Notebook: redesigning a 65-residue minibinder against an exported protein from Granulibacter bethesdensis

The binder covers a mostly stranded face of the target, rich in methionine and histidine. Acidic side chains sit at one edge, and loops carrying arginine, proline and glycine border it. The target is an exported protein from the bacterium Granulibacter bethesdensis. Structures and outcomes alike were computed: nothing was measured in a laboratory, and each effect was called from the interface score of a structure prediction model.

Target sequence: MKSRQYWVLSLLAIGTCVLGSVSAQAEPPLISEVWARPSIGAERPGVAYLTIRGRGEGDRVVSFSTPVASSAELHRTTMEHGIMHMDTASGLDIPANGTVRLAPGGYHIMLMGLKQGLKVGDHFPLTLTFQHAGAQTVDAVVATGGNGAHDQHVKDHH

Starting binder: DEERDRLFEELYALWALWLREARRAGLPPPTFRLRLMADTSPAARRAMRRLEADFRRFLRRRGLR

In the starting model, the binder's first helix did most of the work. Its Phe8, Leu11, Tyr12, Trp15 and Ala16 lay over target residues including Met84, Met86 and Met110. Binder Glu9 formed a salt bridge, a pairing of opposite charges, with target Arg37, and binder Arg23 formed another with target Glu73. In the loop after the helix, binder Leu34 shared a backbone hydrogen bond with target Met84. This design was the first incumbent.

1. The first variant carried one substitution, glutamate 2 to alanine, near the start of helix 1. It ranked far worse than the incumbent, which stayed in place. Neither side chain had a lasting contact with the target. Elsewhere, binder Ala13 lost its contact with target Pro45, and binder Leu34 lost its side-chain contact with Met84. These shifts do not explain so large a drop.

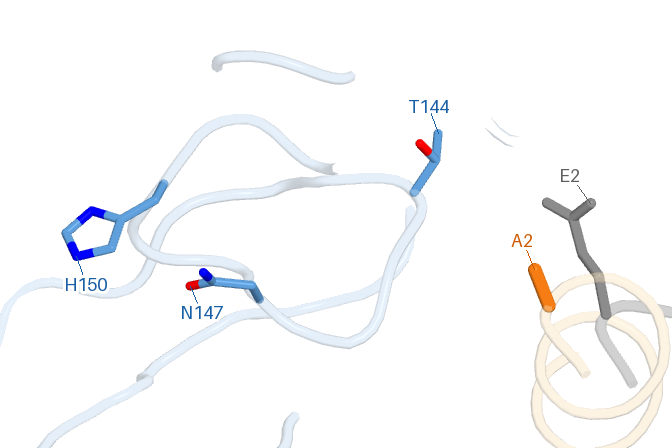
Glutamate 2 to alanine, with target residues Thr144, Asn147 and His150. Only one of the repeated predictions is pictured each time, with dashes for its possible hydrogen bonds; a bond that most other predictions lack is treated as absent in the text.

2. Tryptophan 15 to asparagine was paired with arginine 20 to leucine, both on helix 1. The pair ranked worse, and the incumbent was kept. Trp15 had covered target His75, Met86, Asp87 and Thr88; Asn15 kept only Met86. Leu20 made just a slight contact with Met112, where Arg20 had rested more firmly. The loss of a broad aromatic surface probably contributed, though the two effects cannot be separated.

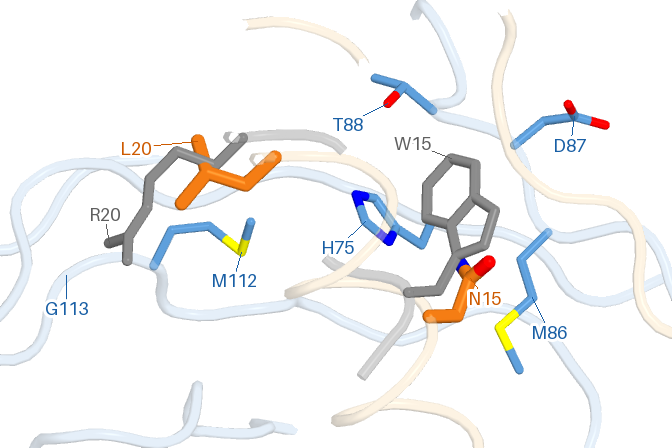
Tryptophan 15 to asparagine and arginine 20 to leucine, with target residues His75, Met86, Asp87, Thr88, Met112 and Gly113.

3. Alanine 16 to phenylalanine, a single substitution in the middle of helix 1, was predicted to impair binding severely. The incumbent stood. Ala16 had nestled against target Met110 and Met112; with Phe16 the model found no placement it could trust. The likely reason is size: a large ring was put where a methyl group had fitted.

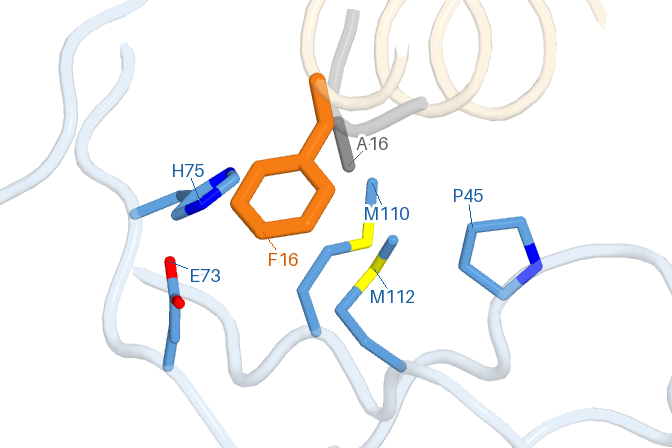
Alanine 16 to phenylalanine, with target residues Pro45, Glu73, His75, Met110 and Met112.

4. Four helix 1 substitutions came together: glutamate 10 to leucine, leucine 11 to valine, alanine 16 to arginine and leucine 19 to lysine. The variant was far inferior by the score and was not carried forward. Before the change, Leu11 touched Met84 and Ala16 touched Met110 and Met112, while Glu10 and Leu19 were marginal. No reliable new pose emerged. A long, charged Arg16 among methionines may have hurt, but the blame cannot be divided.

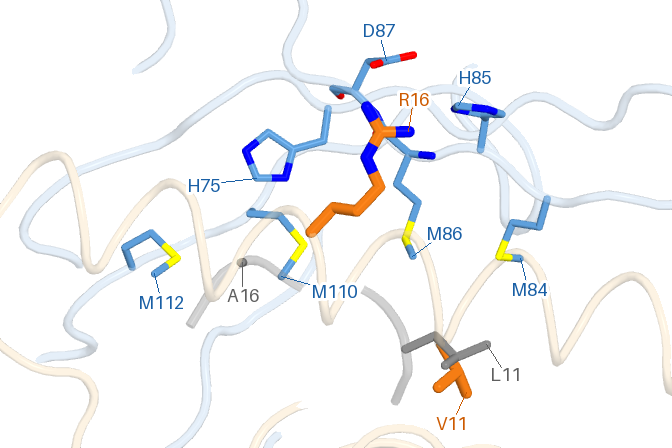
Alanine 16 to arginine and leucine 11 to valine, laid onto the earlier design's pose, with target residues His75, Met84, His85, Met86, Asp87, Met110 and Met112.

5. Glutamate 9 to arginine, alone on helix 1, ranked far worse, so the incumbent remained. Glu9 had paired with target Arg37, hydrogen-bonded to Tyr49 and touched Val47. The variant's docking was too uncertain to read. Placing a positive charge beside target Arg37 probably caused repulsion.

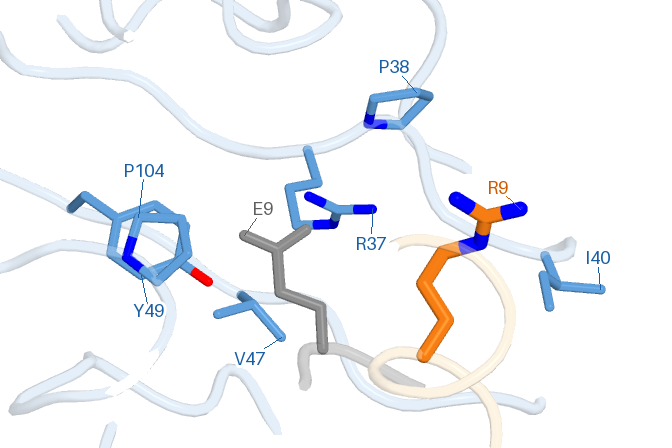
Glutamate 9 to arginine, with target residues Arg37, Pro38, Ile40, Val47, Tyr49 and Pro104.

6. The next variant combined aspartate 5 to phenylalanine, glutamate 9 to methionine, tyrosine 12 to asparagine and alanine 13 to tyrosine. It was predicted to bind much less well, and the incumbent was retained. The replaced residues had met target Pro104 (Asp5), Arg37 and Tyr49 (Glu9), Met86, His108 and Met110 (Tyr12), and Pro45 (Ala13). Tyr12 had also hydrogen-bonded to the backbone of Gly105. With no dependable pose, the damage could not be assigned; losing the Tyr12 ring is one plausible part.

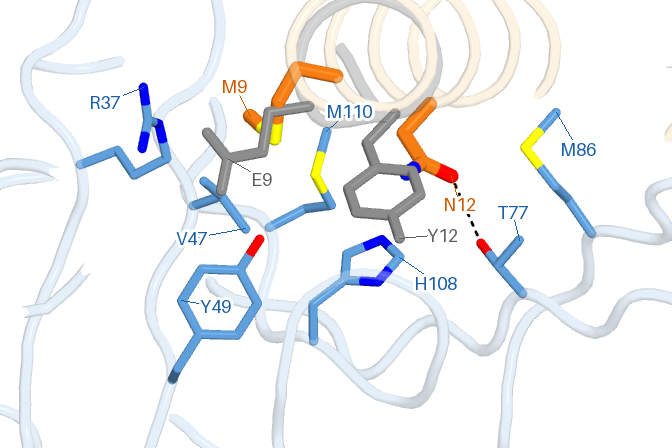
Tyrosine 12 to asparagine and glutamate 9 to methionine, with target residues Arg37, Val47, Tyr49, Thr77, Met86, His108 and Met110.

7. Phenylalanine 8 to tryptophan, glutamate 9 to alanine, leucine 11 to isoleucine and alanine 16 to lysine were tried as a set. The set ranked far worse and was dropped. Phe8 had covered target Met84 and Gly105, and Ala16 had sat on Met110 and Met112. The new interface was not predicted with confidence. Lysine, long and charged, seems a poor match for the space Ala16 had filled, but the other three changes may share the fault.

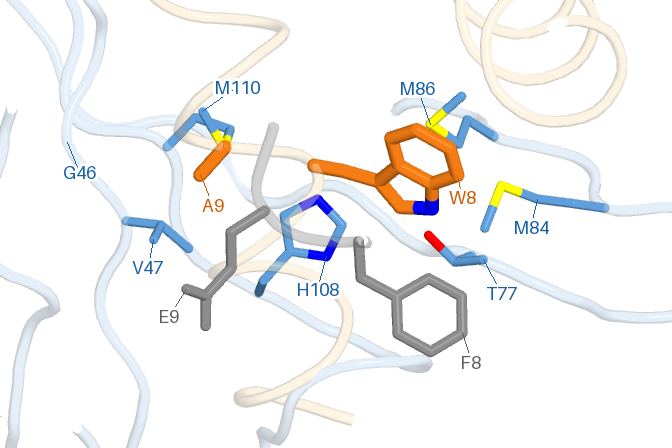
Glutamate 9 to alanine and phenylalanine 8 to tryptophan, laid onto the earlier design's pose, with target residues Gly46, Val47, Thr77, Met84, Met86, His108 and Met110.

8. Another set joined glutamate 2 to arginine, aspartate 5 to asparagine, leucine 11 to proline and alanine 13 to arginine. By the score it was much inferior, leaving the incumbent unchanged. Asp5 had touched target Pro104, Leu11 Met84, and Ala13 Pro45; what replaced those contacts is unclear. Proline inside a helix tends to disrupt it, a likely but unisolated cause.

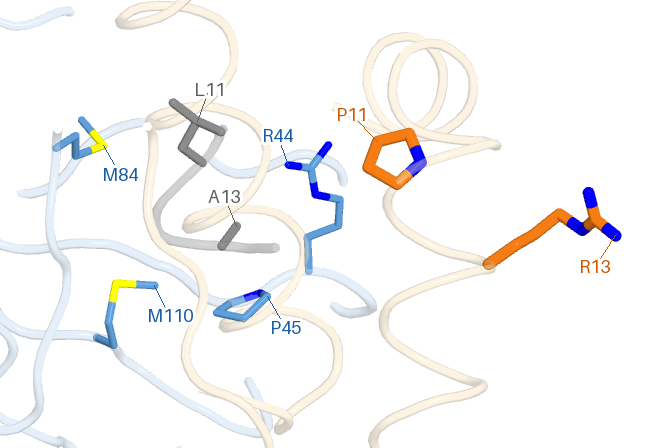
Alanine 13 to arginine and leucine 11 to proline, laid onto the earlier design's pose, with target residues Arg44, Pro45, Met84 and Met110.

9. Glutamate 10 to leucine, on helix 1, was joined by arginine 35 to histidine, in the following loop. This pair also ranked far worse, and the incumbent was kept. Both original residues were peripheral: Glu10 grazed target Arg44, and Arg35 grazed Gly82 and Ile83. Such light contacts do not account for the size of the loss, and the variant's pose was not trustworthy.

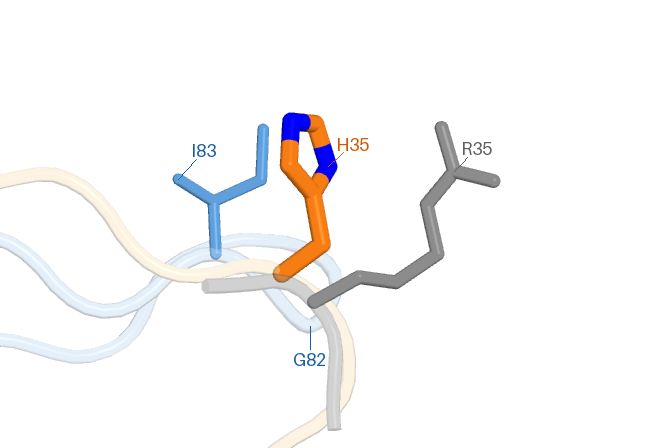
Arginine 35 to histidine, with target residues Gly82 and Ile83.

10. Phenylalanine 8 to isoleucine was tested alone. It ranked better and became the new incumbent. Ile8 still lay on target Met84 but gave up Gly105, and Leu34 again lost its side-chain contact with Met84. The contact list therefore shrank while the prediction improved, so the contacts do not explain the gain.

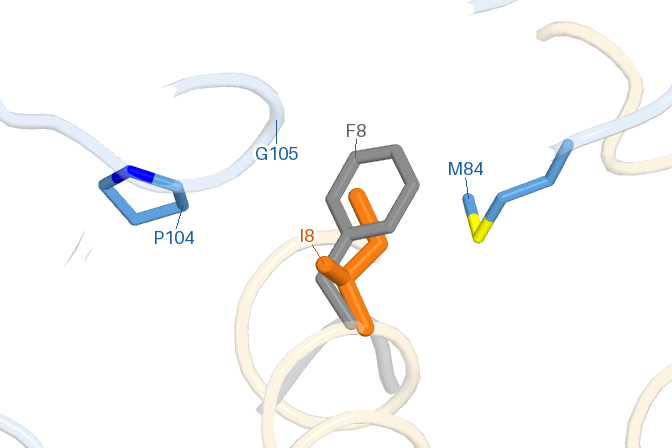
Phenylalanine 8 to isoleucine, with target residues Met84, Pro104 and Gly105.

11. Starting from Ile8, a variant paired isoleucine 8 to tyrosine with tyrosine 12 to proline. It was predicted to impair binding, and the Ile8 design stayed the incumbent. Tyr8 touched both Met84 and Gly105, but Pro12 lost the contact with Met110 and the hydrogen bonds to Thr77 and the Gly105 backbone. Proline has no side-chain polar group to replace them, a probable contributor. Contacts from Asp5 and Glu9 also fell away.

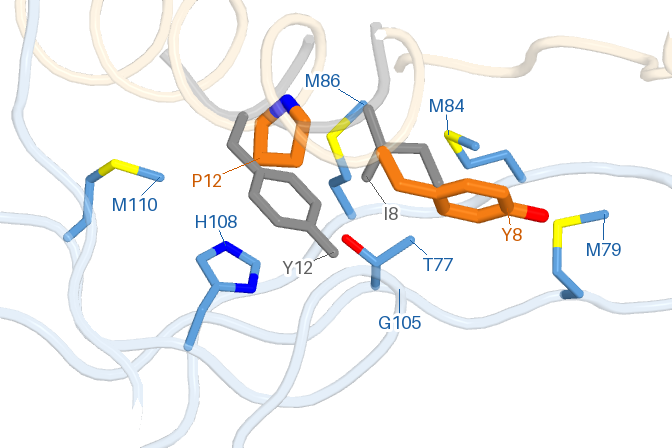
Tyrosine 12 to proline and isoleucine 8 to tyrosine, with target residues Thr77, Met79, Met84, Met86, Gly105, His108 and Met110.

12. Glutamate 2 to aspartate, leucine 17 to methionine, arginine 23 to leucine and leucine 36 to isoleucine were combined. The result ranked far worse and was set aside. In the incumbent, Glu2 now paired with target Arg37, Leu17 touched Pro45, Arg23 paired with Glu73, and Leu36 touched Met84. Leucine cannot form Arg23's charge pairing, which may be part of the cost; the uncertain pose allows no finer reading.

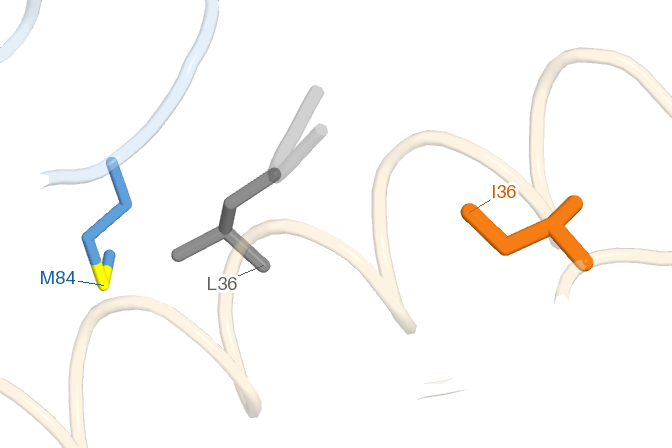
Leucine 36 to isoleucine, laid onto the earlier design's pose, with target residue Met84.

13. Glutamate 2 to aspartate returned, this time with tryptophan 15 to glutamate. Predicted binding was heavily impaired, and the incumbent held. Trp15 had spread over target His75, Met86, Asp87 and Thr88. No firm placement was found for Glu15, whose negative charge would probably suit neither Asp87 nor the methionine surface. The share due to Asp2 is unknown.

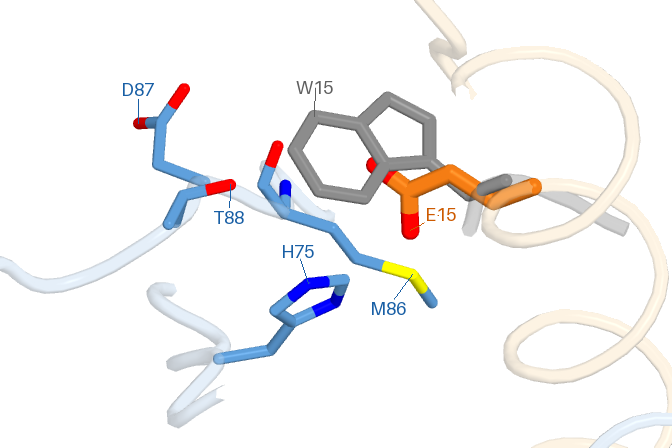
Tryptophan 15 to glutamate, with target residues His75, Met86, Asp87 and Thr88.

14. Isoleucine 8 to phenylalanine, tryptophan 15 to tyrosine, leucine 17 to tyrosine and leucine 34 to isoleucine formed the next variant. It was far inferior by the score, so nothing was carried forward. The binder settled in a different pose: Phe8 lost lasting contact, Tyr15 moved to target Met84, Tyr17 to Pro104 and Gly105, and Ile34 to Met86. The extra bulk at position 17 may have favored the shift, but four changes were involved.

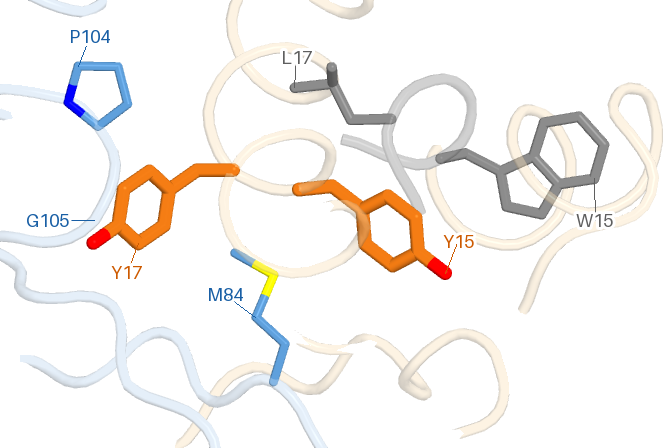
Tryptophan 15 to tyrosine and leucine 17 to tyrosine, with the old binder laid onto the new pose and target residues Met84, Pro104 and Gly105.

15. Leucine 11 to alanine, on helix 1, was combined with arginine 35 to proline, in the loop. The pair ranked better and became the incumbent. Ala11 kept only a faint touch on target Met84 and Met86, and Pro35 remained marginal near Gly82 and Ile83. Leu34 regained its side-chain contact with Met84. That recovery may have helped, but neither substitution can be credited alone.

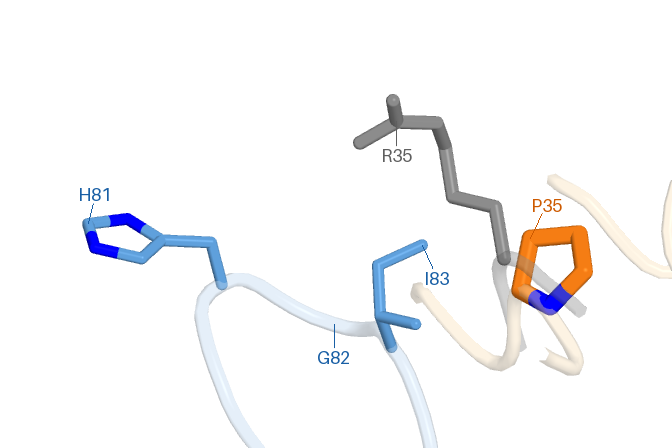
Arginine 35 to proline, with target residues His81, Gly82 and Ile83.

16. Isoleucine 8 to valine, glutamate 9 to lysine, leucine 17 to tyrosine and leucine 36 to tryptophan were made on the new incumbent. Together they ranked far worse and were discarded. Glu9 had paired with target Arg37, Leu17 had covered Arg44 and Pro45, and Leu36 had shared a backbone hydrogen bond with Gly82. Lys9 would bring like charge toward Arg37, a probable penalty within an unresolved group effect.

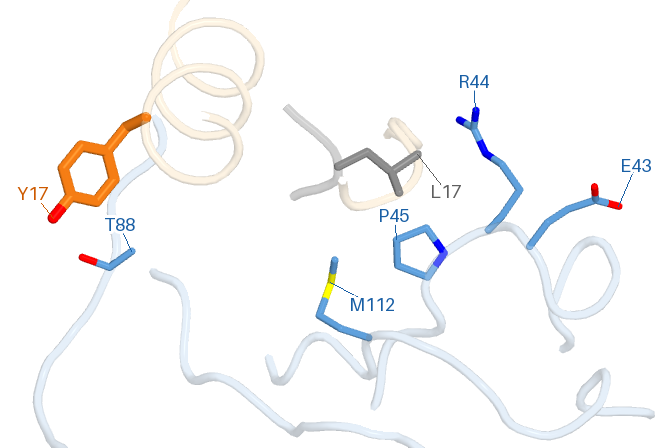
Leucine 17 to tyrosine, laid onto the earlier design's pose, with target residues Glu43, Arg44, Pro45, Thr88 and Met112.

17. This variant joined glutamate 9 to alanine, alanine 13 to serine, phenylalanine 32 to leucine and leucine 51 to histidine. It was superior by the score and replaced the incumbent. Ala9 gave up the Arg37 salt bridge and the Tyr49 hydrogen bond. Ser13 kept its contact with target Pro45 and added a hydrogen bond to that residue's backbone; Leu32 stayed on Met86, and position 51 had no lasting contact before or after. Ile8 also reached Pro104, Tyr12 reached Met84, and Ala16 reached Pro45. These gains may outweigh what Glu9 lost, though the four effects were not separated.

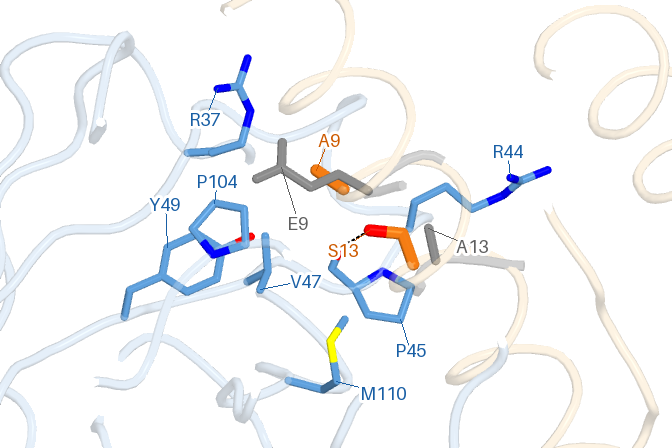
Glutamate 9 to alanine and alanine 13 to serine, with target residues Arg37, Arg44, Pro45, Val47, Tyr49, Pro104 and Met110.

18. Glutamate 52 to isoleucine was a single substitution on helix 2. It ranked far worse, and the incumbent stayed. Glu52 had paired with target Arg44; uncharged Ile52 could not, and made no lasting contact. Some contacts appeared elsewhere, including Glu10 with Ile40, but Tyr12 lost Met84, Ser13 lost its contact with Pro45, and Trp15 lost Thr88. Loss of the charge pairing is a likely reason for the fall.

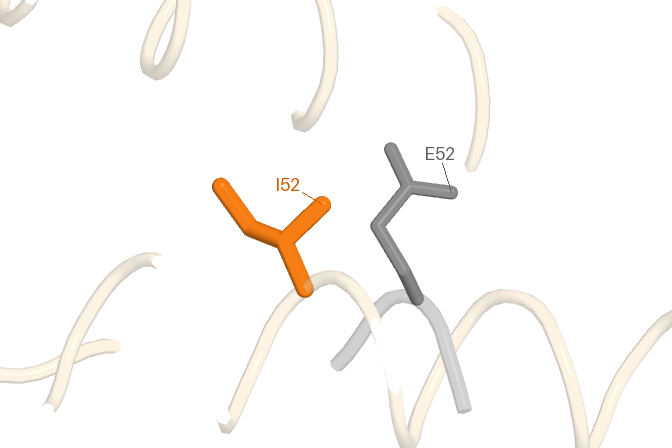
Glutamate 52 to isoleucine, with the old binder laid onto the new pose and no target residue close enough to be drawn.

The best design overall was the variant from paragraph 17, which ranked far better than the starting binder. It carried Ile8, Ala9, Ala11, Ser13, Leu32, Pro35 and His51.

Final binder: DEERDRLIAEAYSLWALWLREARRAGLPPPTLRLPLMADTSPAARRAMRRHEADFRRFLRRRGLR

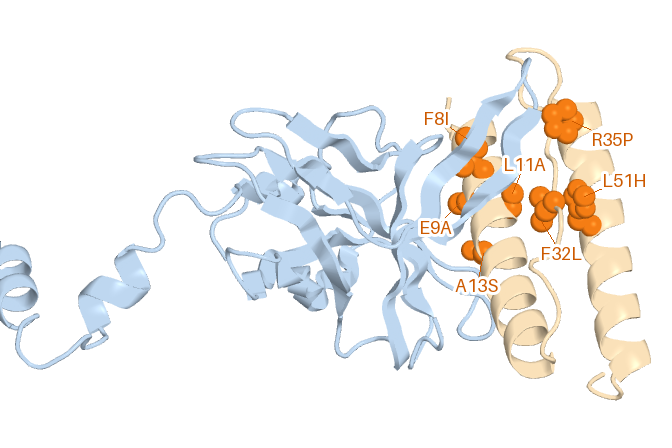
The whole final complex, with the target in pale blue, the binder in pale orange and the side chains that differ from the start as orange spheres.

What this target wants from a binder, as far as the predictions favor one, is a helix with a broad, mostly uncharged center and well-placed charges around it. At the center, Tyr12 and Trp15 covered the methionine and histidine surface, and every variant that replaced either one lost, always in company. Position 16 favored alanine: phenylalanine failed alone, and arginine and lysine failed within groups. Isoleucine at position 8 beat phenylalanine directly. Beside target Pro45, leucine suited position 17, while small alanine or serine suited position 13.

At the edges, the predictions favored glutamate at position 2, which came to pair with Arg37, and at position 52, which paired with Arg44; removing either charge alone cost a great deal. Arg23 matched target Glu73, though its loss was tested only in a group. Position 9 did not need its glutamate in the final setting, but a positive charge there should be avoided. In the loop, Leu34 and Leu36 offered backbone hydrogen bonds to Met84 and Gly82, and their replacements appeared only in losing groups. Ala11 and Pro35 were accepted as a pair, so their separate value remains open.